Nanobody design against a Bacteroidota Dabb family protein

The target is a Dabb family protein from Bacteroidota, and the sequence used here may be a single domain of it.

Target sequence: MVIFNLPYQEGSVEARTFLEDGTRILTAIPVVRNFQAFKQVSKKNDFQYGFSMVFANQDDYDIYNQHPDHVAFVQERWLKEVTDFLEIDLNRHH

The binder is a nanobody (VHH). Both chains are numbered sequentially as shown, with no antibody numbering scheme.

Starting design: QVQLVETGGGLVQAGGSLRLSCAASGNIGSIVYMGWFRQAPGKQRELVAAILNDGLIIYADSVKGRFTISRDNTKGSVYLQMNSLKPEDTAVYYCAAQVRGGGSIVRMYWGRGTQVTVSS

Predicted structure:
């Protein structure tokens, strides 16, 4: 999971387009499960948005991380548009 | 905070070479990425080259084989050697860094940019 900010006004076309493009591109990667885009609603932090996804195991995460479509999204969109972010990676607690 | 300062831009003839330098200063913490972007007039800013903390290097297809990114690990500096320059390489070149700071938050920093002009 990652929570992040964009430099656009909340609800702008630019913000919506980034979220829609991220959803379309990242959902198409086969090892990505249950992709969701969120608006952050907690008043306890300053992040605007979130992307959530699930992987079967660490190997599938590594495939995603190095996947050409993920790398292209990072190079062309993420590095250019995201101002700050926090990545949170979780396993189930047993 | 972090400050990035670019040097080495200028005017050069097609086929020539330039070397850009970027120095990072301030609270440089844990650097995730350092790299170079460029923006030509009327175009969107695009990635040119980047180097990660683990040594992975990324180039835009348009500069592969002509440009070389390198890093001085002791100085927190990044360099871009630009060979076989073309008029299409004319742009403002920006140094950029992603820095992991307090609370593991990663933030993007940009330099002021340096003009590169390639004449035919």

The site on the target takes in helical residues Q75, L79 and K80, strand residues T83, D84, F85 and L86, and loop residues F47 and V82. All structures and outcomes here are computed, and none has been confirmed by experiment.

At the start, the binder's Y33, F37, Q98 and M108 rest against target L79, while its L47 and I58 lie against target Q75. Binder Q44 and the backbone of binder R45 hydrogen-bond to target K80. CDR3 runs alongside the target strand, with the backbones of V106 and M108 bonded to those of F85 and T83, respectively. Binder R107 forms a salt bridge with target D84, and binder I105 reaches target F47. Each design below is made from, and compared with, the best so far, called the working design.

1. Introduce S104G in CDR3 and what you get is an improvement in predicted binding. Both the serine and the glycine only graze target F85 and L86. The contacts change nearby: binder I105 now also packs against target L86, while binder R107 loses its salt bridge to D84. Glycine allows backbone angles that other residues find costly, so it may let the loop settle closer to the strand. This becomes the working design.

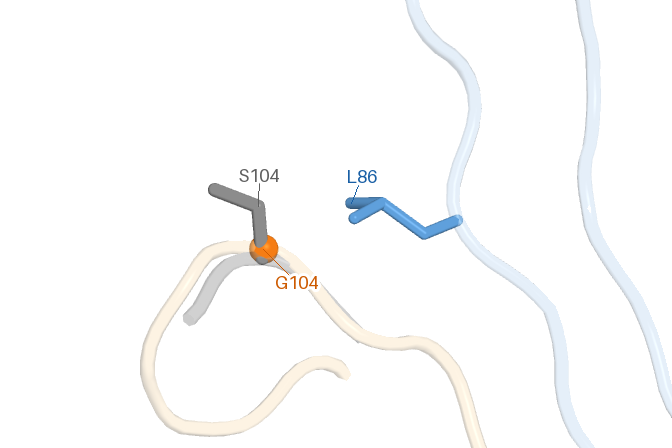
S104G beside target L86, with the old side chain in gray, the new one in orange and the target's residues in blue. The close-ups each come from a single predicted structure, whose polar contacts are dashed; a bond that most other predictions lack is treated as absent in the text.

2. Bearing the S30G, D54N, I58L and V106Y substitutions, the binder is predicted to bind the target more strongly. Positions 30 in CDR1 and 54 in CDR2 make no lasting contact before or after, and L58 in CDR2 lies against target Q75 as the isoleucine did. Y106 keeps the backbone bond to target F85 and offers an aromatic ring to the phenylalanine. The salt bridge from binder R107 to D84 returns, and binder M108 comes away from L79. The tyrosine is a plausible contributor, but this design cannot apportion the credit. All four substitutions are carried forward.

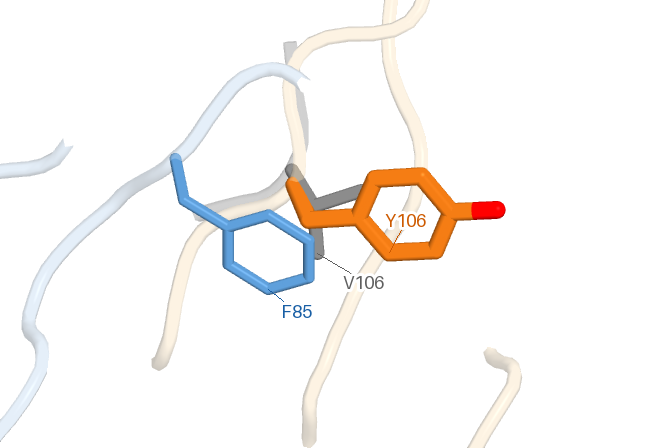
V106Y beside target F85.

3. The binder is altered by G102R in CDR3. Its predicted grip on the target is thereby kept about as it was. Neither residue makes a steady contact with the target, so the long, charged side chain probably points into solvent, where it has little to gain or disturb. The working design keeps G102.

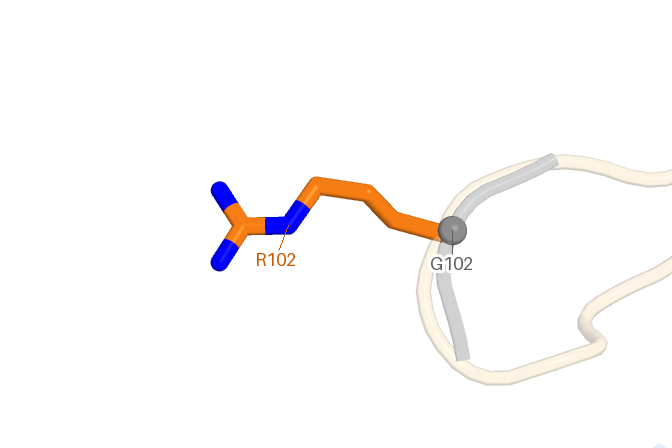
G102R, with no target residue near enough to be drawn.

4. Owing to M108F in CDR3, the modelled complex weakens sharply. The methionine bonds through its backbone to target T83, whereas the variant cannot be placed on the target with confidence. Phenylalanine has the same backbone groups, so the likely trouble is the side chain: a rigid ring may not fit where a slender, flexible methionine does. M108 stays.

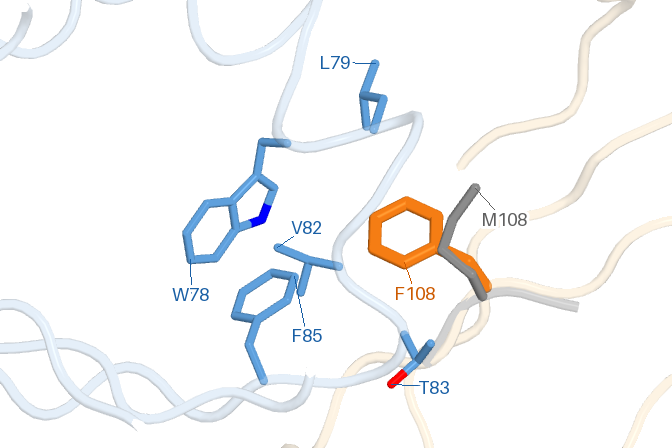
M108F among target W78, L79, V82, T83 and F85.

5. Introduce I105Y in CDR3 and what you get is a steep decline in predicted binding. The isoleucine packs against target F47 and L86, a hydrophobic pair well suited to an aliphatic side chain. The tyrosine variant has no reliable bound arrangement. A longer ring with a polar tip may be too much for this spot, and I105 is retained.

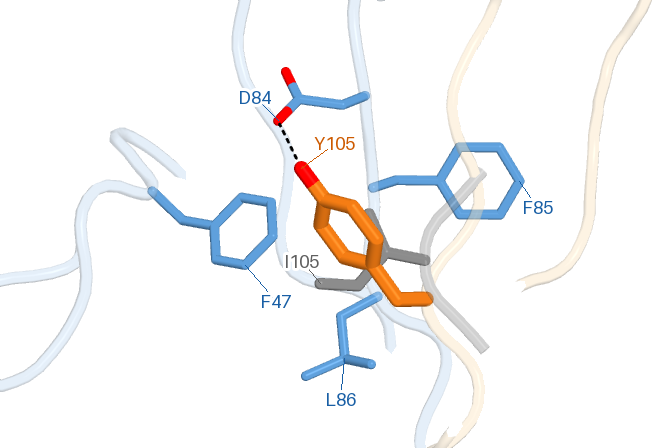
I105Y near target F47, D84, F85 and L86.

6. Bearing the Y106L substitution in CDR3, the binder is expected to bind the target less strongly. Leucine keeps both the backbone hydrogen bond and the packing with target F85, so the contacts alone do not explain the loss. A flat aromatic ring may cover the phenylalanine better than a branched aliphatic group can. The working design keeps Y106.

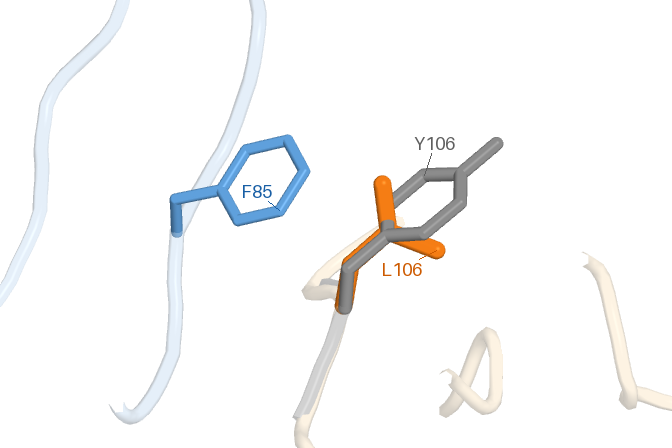
Y106L beside target F85.

7. The binder is altered by I105G and R107L, both in CDR3. Its computed grip on the target is thereby greatly loosened. Glycine removes the side chain that meets target F47 and L86, and leucine cannot pair with the negative charge of target D84 as arginine does. No convincing complex emerges. Either change could be responsible, and neither is kept.

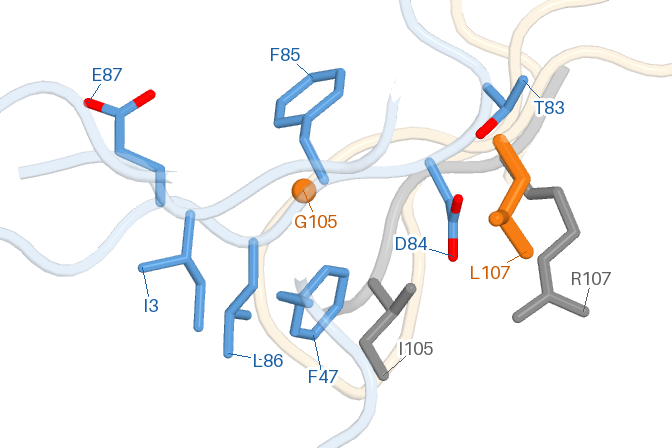
I105G and R107L laid onto the earlier design's pose, with target I3, F47, T83, D84, F85, L86 and E87.

8. Owing to L58H, G104W, Y106V and R107N together, the predicted complex weakens severely, and its geometry becomes uncertain. The set puts a more polar ring where leucine meets target Q75, fills the glycine position with the largest side chain, takes the aromatic partner from target F85 and removes the positive charge opposite target D84. Valine at 106 is compatible with a modelled complex in the starting design, so it is unlikely to be the whole cause. The working design is unchanged.

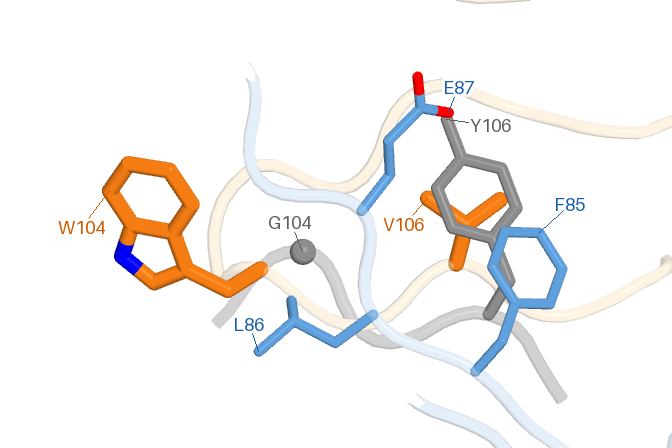
G104W and Y106V near target F85, L86 and E87.

9. Introduce R107Q in CDR3 and what you get is a large decline in predicted binding. The arginine packs against target D84 and forms a salt bridge with it. Glutamine is polar but shorter and neutral, and with it the binder finds no dependable position. This single substitution shows that the arginine matters. Since design 1 improves while losing the salt bridge, its value probably includes reach and packing as well as charge. R107 stays.

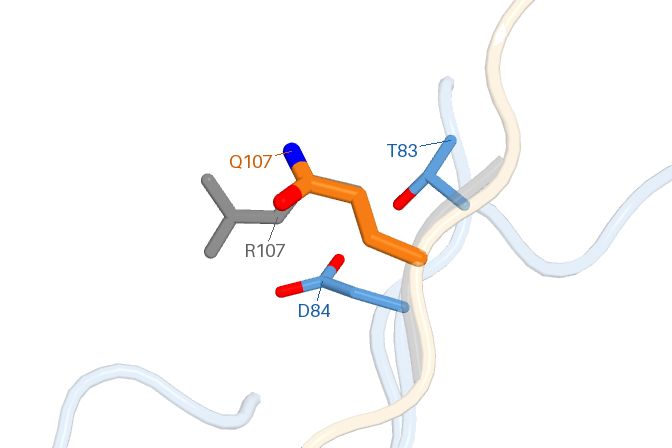
R107Q beside target T83 and D84.

10. Bearing the Y33L substitution in CDR1, the binder is predicted to bind the target more strongly. Position 33 packs against target L79 before and after, and no other contact changes. The gain presumably lies in the quality of fit, with a smaller, wholly nonpolar side chain nesting more easily against the helix's leucine. L33 joins the working design.

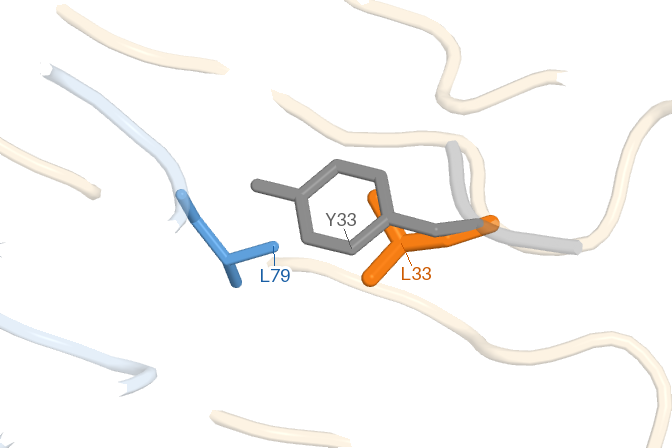
Y33L beside target L79.

11. The binder is altered by I105F in CDR3. Its predicted grip on the target is thereby loosened a great deal. The phenylalanine still packs against target F47 and L86, so no missing contact accounts for the result. It also lacks the hydroxyl of the tyrosine in design 5, which suggests that ring size and shape are the shared problem. I105 is kept.

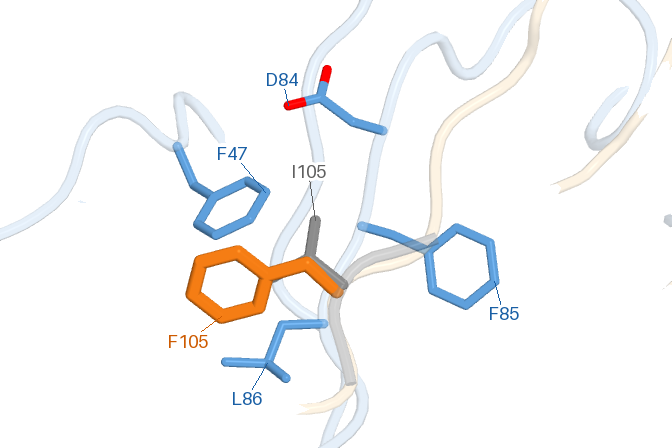
I105F near target F47, D84, F85 and L86.

12. Owing to G104V in CDR3, the computed complex weakens markedly. The glycine only brushes target F85 and L86, while the valine packs against L86, so a firmer contact accompanies a poorer design. Valine branches close to the backbone and restricts its angles, which may force the loop out of its preferred shape. That reading agrees with the advantage of glycine over serine in design 1. G104 remains.

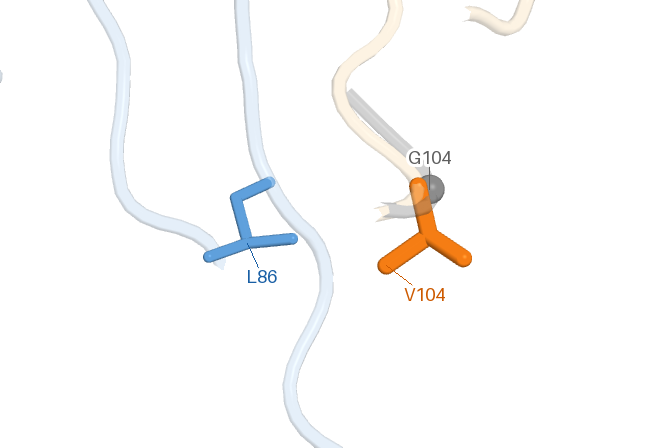
G104V beside target L86.

13. Introduce L58T, G103A, G104A and R107A and what you get is a major decline in predicted binding, with no trustworthy placement of the binder. Threonine shortens the side chain facing target Q75, alanines stiffen two glycine positions that skim target L86, and the arginine paired with target D84 is cut back to a methyl group. Designs 9 and 12 make positions 107 and 104 the likeliest causes, although the effects cannot be separated. None of these is adopted.

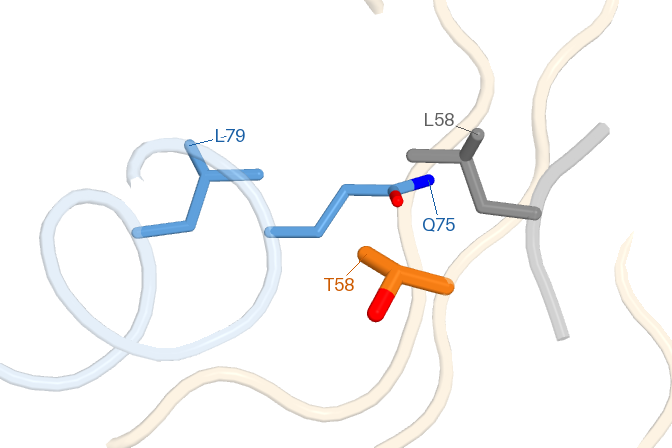
L58T near target Q75 and L79.

14. Bearing the Y106G substitution in CDR3, the binder is expected to bind the target far less strongly. The tyrosine supplies packing and a backbone bond to target F85, and the glycine variant yields no well-defined complex. Glycine could make the same backbone bond in principle, but it offers no side chain to pack and favors a strand conformation poorly. The flexibility that seems to help at 104 appears costly here. Y106 stays.

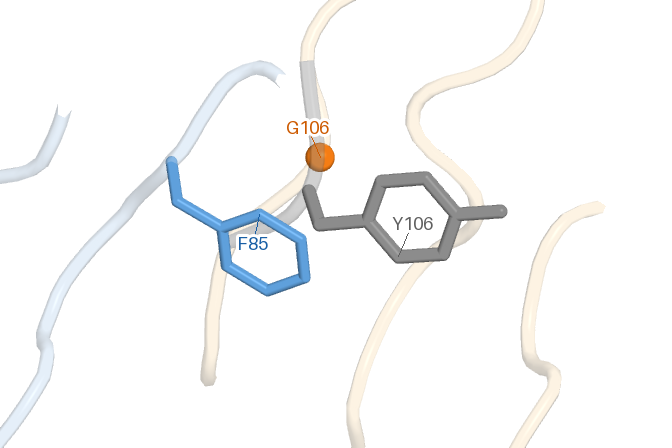
Y106G laid onto the earlier design's pose, beside target F85.

15. The binder is altered by L56M and L58I, both in CDR2. Its modelled grip on the target is thereby tightened. Position 56 has no persistent target contact with either residue, and position 58, now back to its starting isoleucine, still lies against target Q75. The contacts reveal neither the reason for the gain nor which substitution provides it. Both are carried forward, and the reversion is a reminder that I58L need not have helped in design 2.

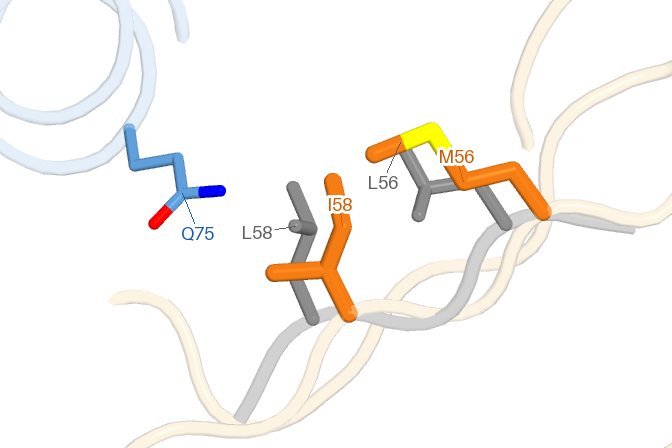
L58I and L56M, with target Q75.

16. Owing to G104D and R107K in CDR3, the predicted complex weakens greatly. The aspartate, like the glycine, scarcely meets target F85 and L86. The lysine packs against target D84 but does not form the arginine's salt bridge, despite its positive charge. Arginine's longer reach and broad guanidinium group may suit this aspartate better, but the loss of glycine at 104 could equally explain the result. Neither substitution is kept.

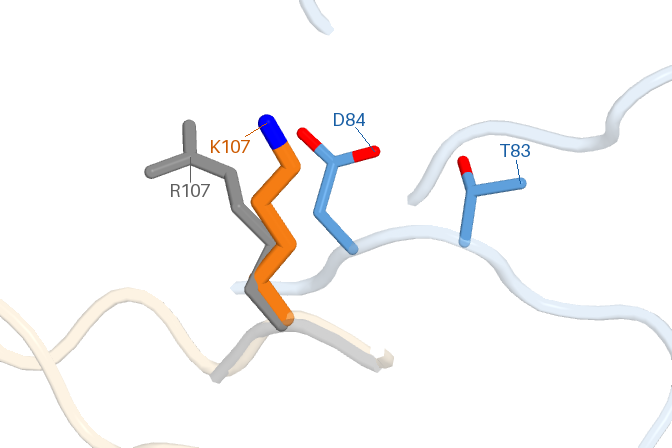
R107K beside target T83 and D84.

17. Introduce N53S and I58M in CDR2 and what you get is essentially no shift in predicted binding. Position 53 stays clear of steady contact, and methionine lies against target Q75 as isoleucine does. Unless the two changes offset each other, position 58 seems to accept a range of medium-sized hydrophobic side chains. The working design keeps N53 and I58.

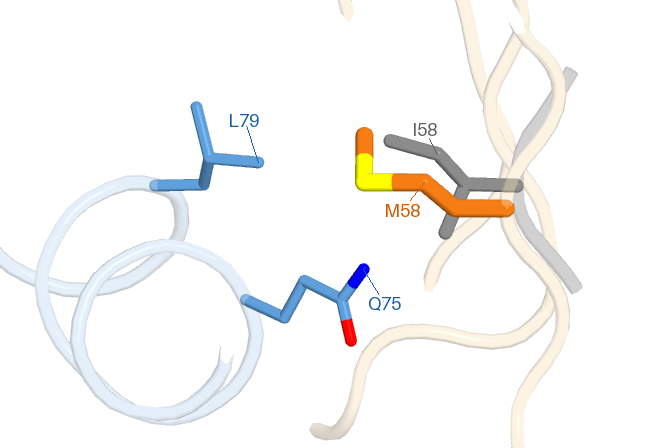
I58M near target Q75 and L79.

18. Bearing the Y106N substitution in CDR3, the binder is predicted to bind the target less strongly. Asparagine preserves the backbone bond and the packing with target F85, and binder Q98 now meets F85 as well, but this does not make up for the tyrosine. With leucine also worse and glycine much worse, the pattern suggests that a side chain here supports the strand pairing and that an aromatic one does it best. Y106 is retained.

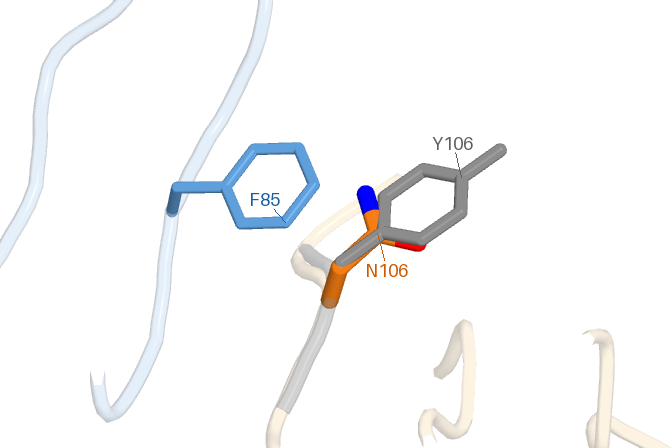
Y106N beside target F85.

19. The binder is altered by I105Y in CDR3, the substitution from design 5, now on the current working design. Its computed grip on the target is thereby much loosened. This time a complex is modelled, in which the tyrosine keeps target F47 but leaves L86 to pack against and hydrogen-bond with D84. Binder R107 loses its salt bridge to that same aspartate. The new bond appears to be poor compensation for a ring that sits badly and competes with its neighbor. I105 stays.

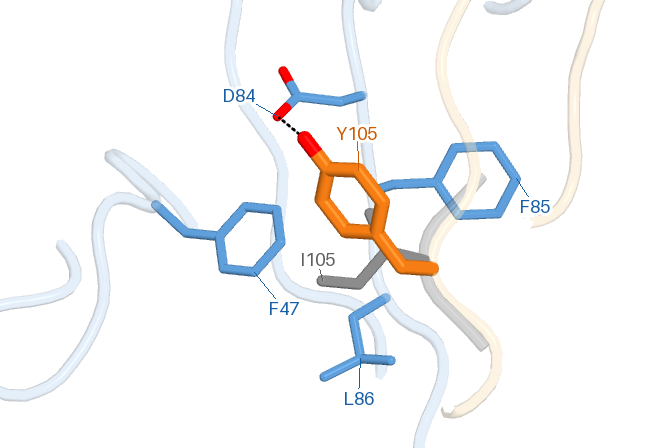
I105Y near target F47, D84, F85 and L86.

The best design overall is design 15, which differs from the start by S30G, Y33L, D54N, L56M, S104G and V106Y. Its predicted binding is far better than that of the starting design, and its interface is modelled with confidence.

Final design: QVQLVETGGGLVQAGGSLRLSCAASGNIGGIVLMGWFRQAPGKQRELVAAILNNGMIIYADSVKGRFTISRDNTKGSVYLQMNSLKPEDTAVYYCAAQVRGGGGIYRMYWGRGTQVTVSS

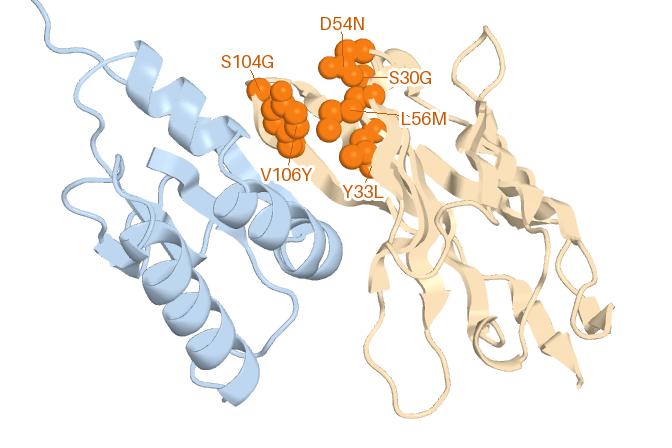
The whole final complex, with the target in pale blue, the binder in pale orange and the side chains that differ from the start as orange spheres.

The predictions favor a binder whose CDR3 pairs with the target strand, backbone to backbone, at T83 and F85. Along that stretch of the binder they favor glycine at 104, a compact aliphatic isoleucine at 105 against target F47 and L86, an aromatic tyrosine at 106 against F85, arginine at 107 opposite D84, and flexible methionine at 108. They disfavor serine or valine at 104, aromatic rings at 105 or 108, and smaller residues at 106. Every design that replaces R107 is predicted to be much worse, though only glutamine is tested alone.

On the target helix, the predictions favor leucine over tyrosine at binder position 33 against L79, and a medium-sized hydrophobic residue at 58 against Q75. The binder's framework completes the interface, with F37 on L79 and K80, W110 on K80, L47 on Q75, and hydrogen bonds to K80 from Q44 and the R45 backbone. These framework residues are never varied, so their preferences remain unknown. Binder positions 53 and 102 lie off the interface and appear tolerant, whereas at 104 and 105 the predictions favor preserving the fit over adding bulk to gain a contact.